# Mutations in a minibinder against a Thermofilaceae PUA domain-containing protein

The target is a PUA domain-containing protein from Thermofilaceae.

Target sequence: MGEVLSAFELRALEAVILYQLGVEVRLEGASLNVRGVRSRRTSRLKQILLDGKPVITIRANDGFVVPKRDGWEFLARHSDDKRLPCVIVPGDVARFVAEGRTLFSKHVIKAEGEIYPGDEICIKSDNGEIVGSGKALLPGWEMGRIKRGKAVRTR

Starting binder sequence: QKDRDRRDRYDRDYDDDRDRAKEFFKDPKGFNRVVEKFLKRFREIAERMIKLGRSDEEVILILIWFDMYMLQLLRRRRRRRRREYRRRRRRRQ

A model of the two together, with the target as the first chain:
């Protein structure tokens, strides 16, 4: 069920999230049940659990985070809306994204936050619902403006 | 994006699906924008830790972590420039 993280580990994770995603969060608090799962072989953190549910995977090669849907929802609740790296799509497109389909640039309404190719980002419907996530393939300012090509490789 | 050598676009740094992130970073402006982003966030982290009264040891360790990451990013940039330089010189022969 995961191990309790030290205060240093929680602060390091907060710093990684701010560095990588631009999102300022507090993970320390009595109301938050944040735990970590470690690789048996290397003892490095592999997953972050919130209330027992996996919400963030930690990449072995660079320590960066890959939030799952519940992880993105947590970050959205605990962040400044404009800093969260999100791509906004119409409701009909959101259904295709939820099915795991690639998001093409022509379907993007707008991008929020500071997004560059290679960044992990969330995908929101125009009603505000997080419907998916993935890796940006374009800088945020090109999404929706360039009508050909992929914008996000969905996870 | 116009490449005279299709092999440069398709084969060297792309293991699967020709990641467009790699194409963006061929332009020095793209690379520099990302470096500027991380430097700004690096400063935000340092300022936050100072405001929270964290011990100097904790601040130093976290900053070393991110400085090492930035050095790795710069090293990847230099390796790509060397590969492109060698290919250009062979093509000029």
């Amino acid at each position: 069920m995961g191990e309790v993280l030290s205060a240093f580990e929680l602060r390091a994770l907060e710093a990684v999230i701010l560095y990588q995603l631009g999102v300022e969060v507090r993970l320390e608090g009595a109301s938050l049940n944040v735990r970590g799962v470690r690789s048996r072989r290397t003892s490095r953190l592999k997953q972050i659990l919130l209330d027992g549910k996996p919400v963030i995977t930690i990449r072995a090669n660079d320590g960066f985070v890959v939030p799952k849907r519940d992880g993105w929802e947590f970050l959205a609740r605990h962040s400044d809306d404009k800093r969260l790296p999100c791509v906004i799509v119409p409701g009909d497109v959101a259904r295709f994204v939820a099915e795991g389909r690639t998001l093409f640039s022509k379907h993007v309404i707008k991008a929020e936050g500071e997004i560059y190719p290679g960044d992990e980002i969330c995908i929101k419907s125009d009603n505000g619902e997080i419907v998916g996530s993935g890796k940006a393939l374009l800088p945020g300012w090109e999404m929706g403006r360039i009508k050909r090509g992929k914008a996000v490789r969905t996870r | 994006q116009k490449d005279r050598d299709r092999r440069d676009r398709y084969d060297r740094d792309y293991d699967d699906d020709r990641d467009r992130a790699k194409e963006f970073f061929k332009d020095p402006k793209g690379f520099n924008r990302v470096v500027e982003k991380f430097l700004k966030r690096f400063r935000e982290i340092a300022e936050r830790m100072i405001k929270l009264g964290r011990s100097d040891e904790e601040v130093i360790l976290i900053l070393i972590w991110f400085d090492m990451y930035m050095l790795q990013l710069l090293r990847r940039r230099r390796r790509r420039r060397r590969r492109e330089y060698r290919r250009r010189r062979r093509r000029r022969q």

All structures and outcomes described here are computed predictions, and no binding has been measured.

## Trial 1: Phe38Glu and Leu61Arg

The Phe38Glu/Leu61Arg variant is predicted to bind less well than the starting design, which serves as the template. In the template, binder Phe38 rests against target Tyr19, and binder Leu61 against target Phe8. Placing charges beside these aromatic rings may be costly, but the variant has no reliable pose from which to judge. The template is kept.

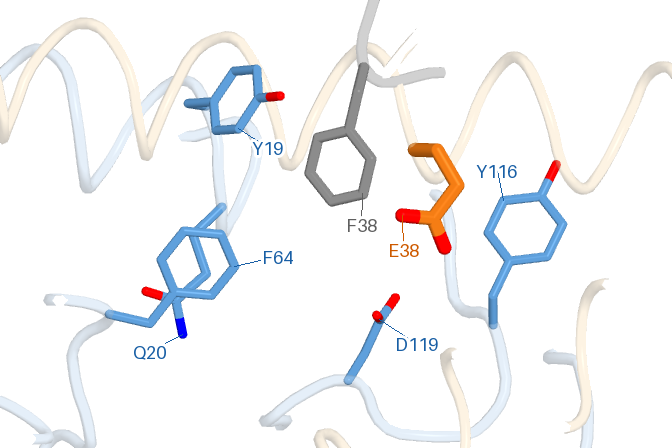
Phe38Glu near target Tyr19 and Tyr116, overlaid on the template's pose, with the old side chain gray, the new one orange and target residues blue. These views use one predicted model apiece and draw its polar contacts as dashes; the text counts only contacts that most of the models share.

## Trial 2: Asp17Glu, Arg33Met and Arg41Trp

With Asp17Glu, Arg33Met and Arg41Trp, the binder should come out behind the template, which stays. Binder Asp17 forms a salt bridge with target Arg153, and binder Arg33 lies against target Tyr116 and Trp141. Binder Arg41 hydrogen-bonds to the backbone of target Tyr19 and Gln20 and pairs with target Glu114. Tryptophan could hardly reproduce this network, although the variant's placement is too uncertain to confirm that explanation.

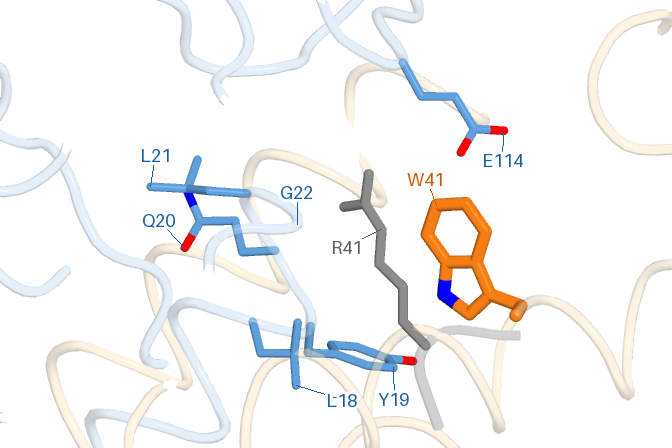
Arg41Trp near target Tyr19, Gln20 and Glu114, overlaid on the template's pose.

## Trial 3: Phe24Gln, Arg54Leu and Tyr69Lys

Carrying Phe24Gln, Arg54Leu and Tyr69Lys, the binder is expected to engage the target less readily. In the template, binder Phe24 covers target Tyr116, Pro117, Pro139 and Trp141, a ring-rich patch that plausibly suits phenylalanine better than polar glutamine. Binder Arg54 sits near the like charge of target Arg11, and binder Tyr69 contacts target Tyr19 and Phe64. The new contacts cannot be modelled dependably, and all three mutations are dropped.

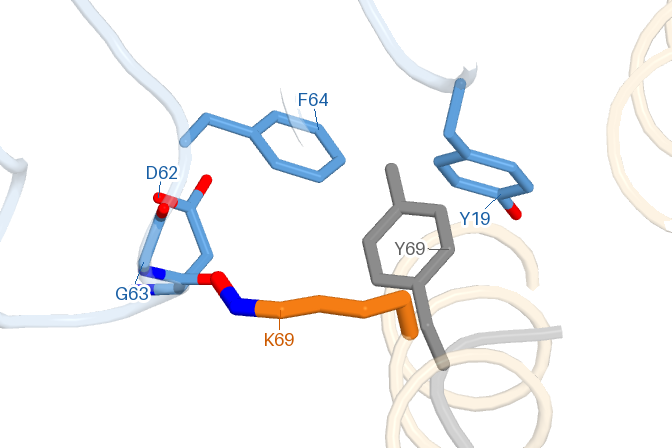
Tyr69Lys with target Tyr19, Asp62, Gly63 and Phe64.

## Trial 4: Lys37Arg, Lys40Arg and Ile45Val

When Lys37Arg, Lys40Arg and Ile45Val are modelled, the complex is stabilized. Binder Arg37 keeps the lysine's salt bridge to target Asp119 and adds a hydrogen bond to the backbone of target Glu114. Binder Arg40 pairs with Glu114, whereas the lysine had no steady partner. Binder Val45 preserves the packing on target Ala15, Leu18 and Tyr19. Arginine's several hydrogen-bond donors may suit this acidic patch, though the gain belongs to the set, which becomes the template.

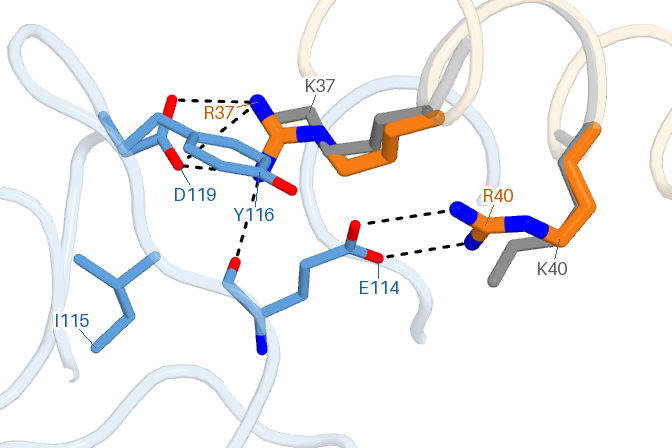
Lys37Arg and Lys40Arg with target Glu114, Tyr116 and Asp119.

## Trial 5: Asp17Glu, Arg41Ile and Arg48Lys

Asp17Glu, Arg41Ile and Arg48Lys put predicted binding far below that of the template, which is retained. In the template, binder Asp17 pairs with target Lys150, while binder Arg48 bridges target Glu14 and Glu24 and bonds to the backbone of target Val25. Isoleucine at binder position 41 cannot supply the arginine's hydrogen bonds. No trustworthy pose emerges, and because both Arg41 replacements come with Asp17Glu, their effects cannot be separated.

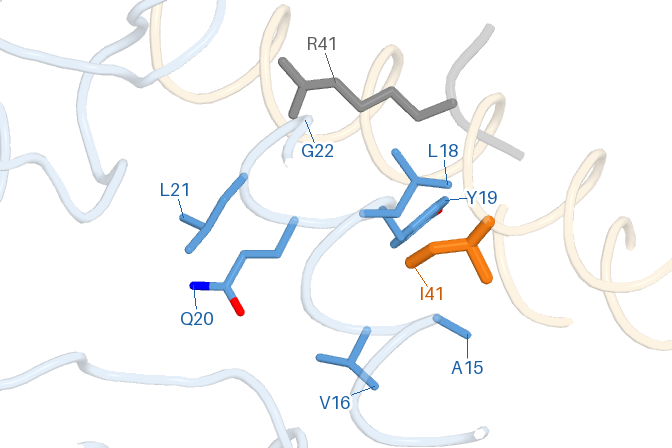
Arg41Ile near target Tyr19, Gln20 and Gly22, overlaid on the template's pose.

## Trial 6: Ala21Gln

Adding Ala21Gln should make binding tighter, and it enters the template. The binder's alanine only grazes target Pro117, and the longer glutamine also brushes target Gly118 and Lys135. Meanwhile, binder Arg48 loses its links to target Glu14 and Val25, and binder Leu61 leaves target Phe8. These contacts do not readily explain the gain.

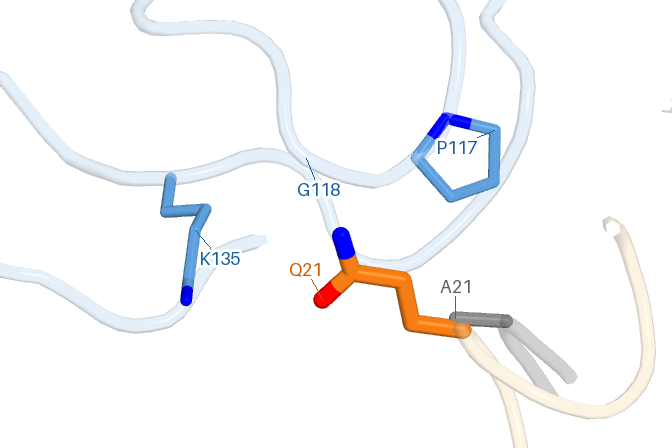
Ala21Gln with target Pro117, Gly118 and Lys135.

## Trial 7: Phe66Ile and Tyr69Lys

For Phe66Ile with Tyr69Lys, the computed result is a gain over the template, and both are carried forward. Binder Ile66 holds target Ala15 and Tyr19 but gives up Val16. Binder Lys69 exchanges the tyrosine's packing on target Asp62 and Phe64 for a hydrogen bond to the Asp62 backbone. Binder Phe42 and Ile62 gain contacts with target Tyr19 and Arg11, respectively, while binder Trp65 leaves target Gly63. The less bulky pair may let the helices settle better against the target.

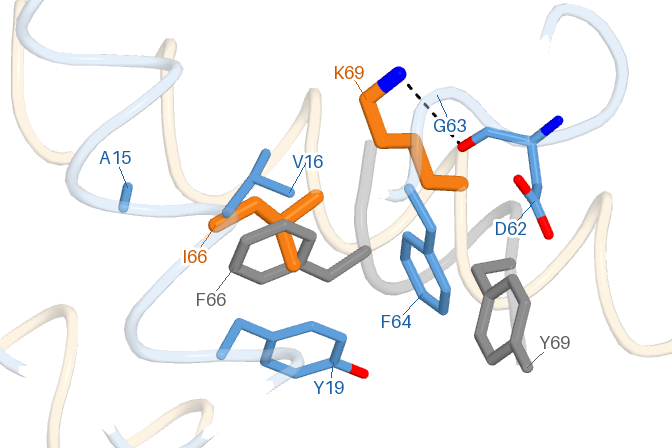
Phe66Ile and Tyr69Lys with target Ala15, Tyr19, Asp62 and Phe64.

## Trial 8: Arg54Leu

Arg54Leu should come out about level with the template and is not adopted. The binder's leucine still touches target Arg11 and removes the like-charge proximity to Arg11 and Arg26, but forfeits a salt bridge with target Glu28. Binder Glu58 also loses its bridge to Arg11, while binder Met49 gains packing. These effects may cancel. With this mutation tolerated and Tyr69Lys in the template, Phe24Gln becomes the likeliest cause of the loss in trial 3.

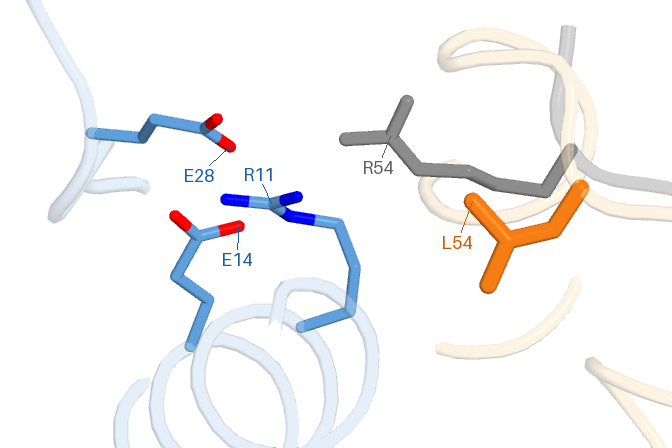
Arg54Leu with target Arg11, Glu14 and Glu28.

## Trial 9: Asp13Ser, Lys69Arg and Gln93Glu

With Asp13Ser, Lys69Arg and Gln93Glu, the binder is predicted to bind much as before, so the template stands. Binder Arg69 extends the lysine's backbone hydrogen bonding from target Asp62 to Gly63 and packs against target Phe64. Binder Ser13 just reaches target Lys150, and binder residue 93 stays off the interface. The extra contacts bring no evident benefit.

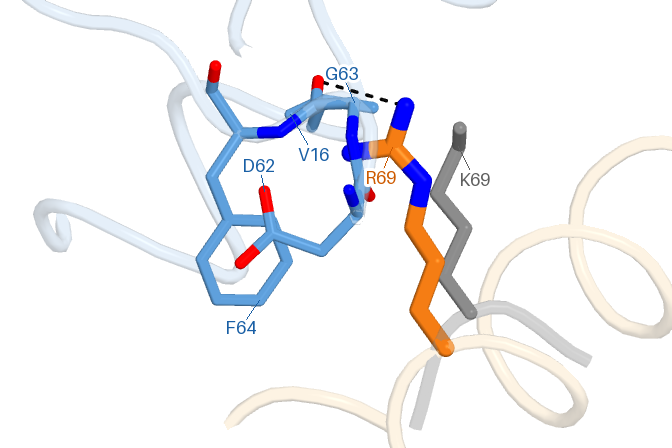
Lys69Arg with target Asp62, Gly63 and Phe64.

## Trial 10: Tyr10Phe, Phe38Gly and Lys69Glu

Modelling Tyr10Phe, Phe38Gly and Lys69Glu leaves the complex about as stable, and none is kept. Binder Phe10 skims target Arg148, and binder Gly38 retains little of the phenylalanine's contact with target Tyr19. Binder Glu69 trades the backbone hydrogen bond for a salt bridge with target Arg44. Position 69 thus seems to find a partner with either charge, and the ring at position 38 appears dispensable.

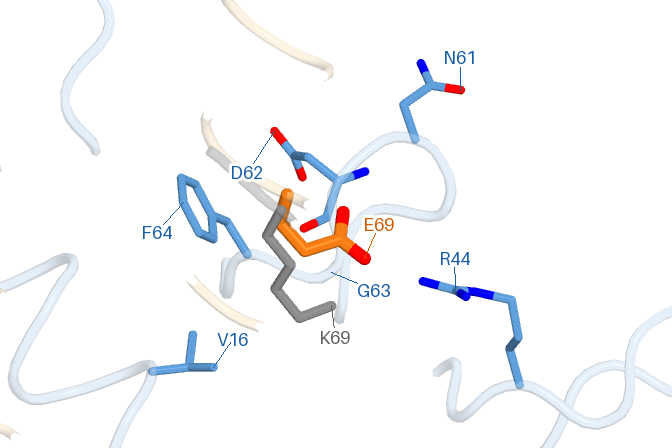
Lys69Glu with target Arg44, Asp62 and Phe64.

## Trial 11: Phe38Met

Phe38Met leaves predicted binding roughly flat, and the template is unchanged. The methionine touches target Tyr19 more lightly than the phenylalanine does, while binder Met70 gains contact with that ring, perhaps in compensation.

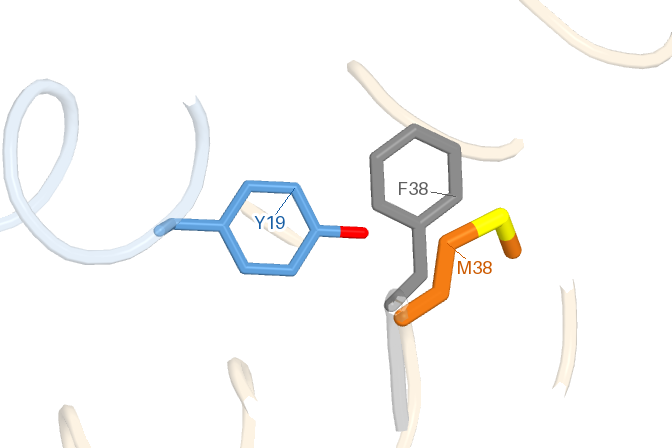
Phe38Met with target Tyr19.

## Trial 12: Tyr10Ile, Arg37Glu and Glu58Lys

Adding Tyr10Ile, Arg37Glu and Glu58Lys should make binding much weaker, and the set is discarded. Binder Tyr10 has no steady target contact, but binder Arg37 pairs with target Asp119, and binder Glu58 with target Arg11. Both reversals would set like charges face to face. Repulsion is therefore a reasonable inference, although the variant cannot be placed with confidence and neither reversal is isolated.

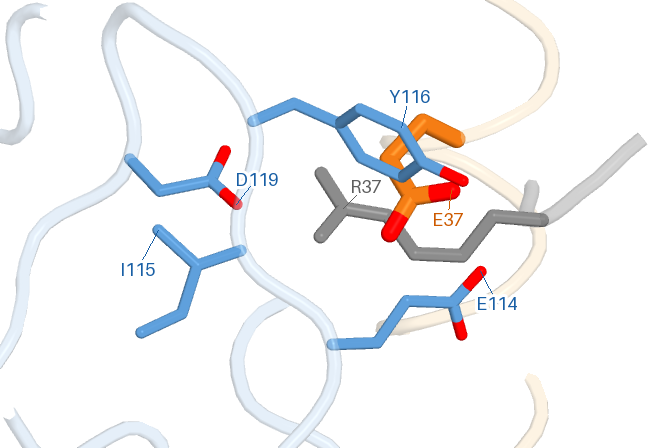
Arg37Glu near target Glu114, Tyr116 and Asp119, overlaid on the template's pose.

## Trial 13: Tyr14Val, Arg33Leu and Arg40Ile

The Tyr14Val/Arg33Leu/Arg40Ile variant shows near parity with the template in predicted binding and does not replace it. Binder Leu33 keeps target Tyr116 but loses Trp141, binder Ile40 loses the bridge to target Glu114, and binder residue 14 makes no steady contact in either form. Neither arginine appears essential.

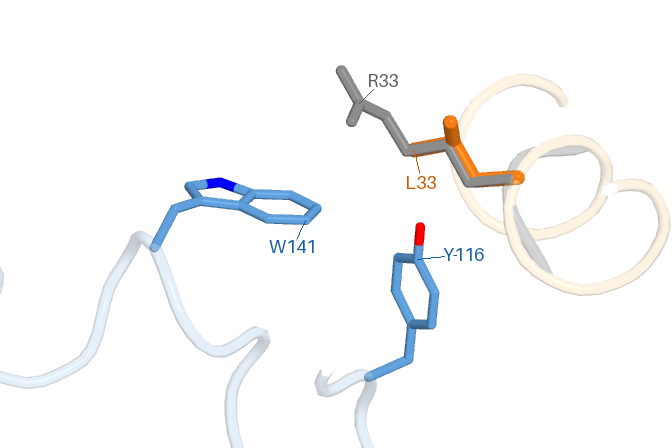
Arg33Leu with target Tyr116 and Trp141.

## Trial 14: Phe38Met, Val59Ile and Trp65Leu

Together, Phe38Met, Val59Ile and Trp65Leu should come out ahead of the template, and they are incorporated. Binder Met38 packs on target Tyr19, and binder residue 59 remains off the interface. Binder Leu65 gives up the tryptophan's contacts with target Ala12 and Val16 and only grazes Phe8. Binder Lys69 gains a hydrogen bond to the backbone of target Gly63, and binder Met70 reaches Tyr19. Since Phe38Met alone is neutral, the gain probably needs at least one of the others, perhaps through relieved crowding at position 65.

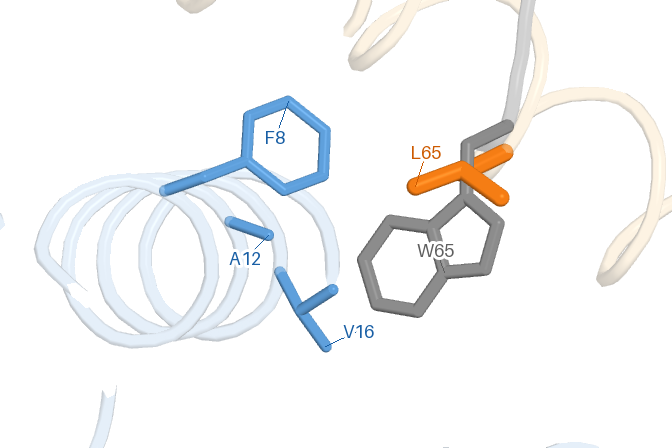
Trp65Leu with target Phe8, Ala12 and Val16.

## Trial 15: Phe42Leu

With Phe42Leu, the binder is expected to bind about as before, and the template is retained. The leucine packs against target Tyr19 more fully than the phenylalanine does, but to no clear advantage.

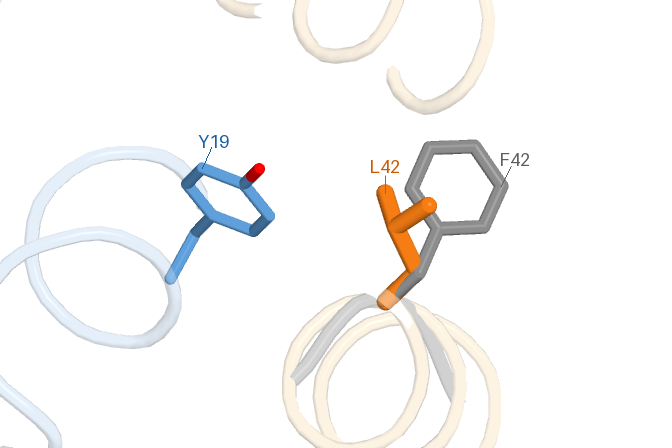
Phe42Leu with target Tyr19.

## The final design and what the target asks of a binder

The best design is that of trial 14, which carries Ala21Gln, Lys37Arg, Phe38Met, Lys40Arg, Ile45Val, Val59Ile, Trp65Leu, Phe66Ile and Tyr69Lys. It is predicted to bind far better than the starting design, with a confidently modelled interface.

Final binder sequence: QKDRDRRDRYDRDYDDDRDRQKEFFKDPKGFNRVVERMLRRFREVAERMIKLGRSDEEIILILILIDMKMLQLLRRRRRRRRREYRRRRRRRQ

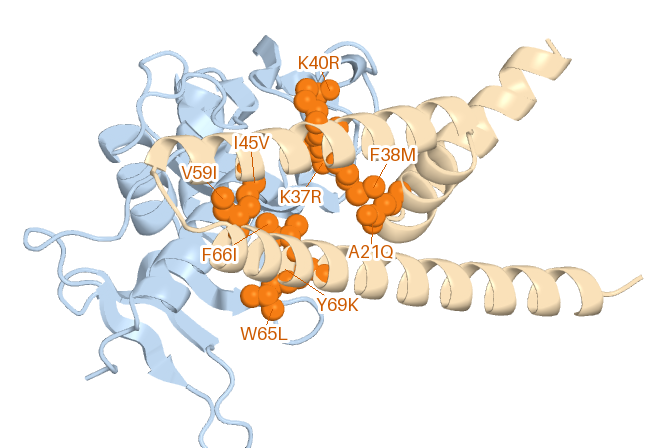
The final complex, with the target pale blue, the binder pale orange and side chains that differ from the start as orange spheres.

The predictions favor a nonpolar core of moderately sized side chains. Binder Met38, Val45, Ile66 and Met70 surround target Tyr19, and binder Leu61 and Ile62 cover target Phe8. Aromatic rings seem unnecessary at binder positions 38, 42, 65 and 66, whereas Phe24 appears worth keeping against target Tyr116, Pro117, Pro139 and Trp141. Glutamine is preferred to alanine at nearby binder position 21.

Around this core, the predictions favor complementary charges and backbone hydrogen bonds. Binder Arg37 and Arg41 engage target Glu114, Asp119 and the Tyr19–Gln20 backbone, binder Arg48 meets target Glu24, and binder Asp17 and Glu58 face target Arg153 and Arg11, respectively. Binder positions 33, 40, 54 and 69 are more permissive. The changes to avoid, all inferred from combined mutations, are charge reversal at binder positions 37 and 58, nonpolar replacement of Arg41, a polar residue at 24, and charges at 38 and 61.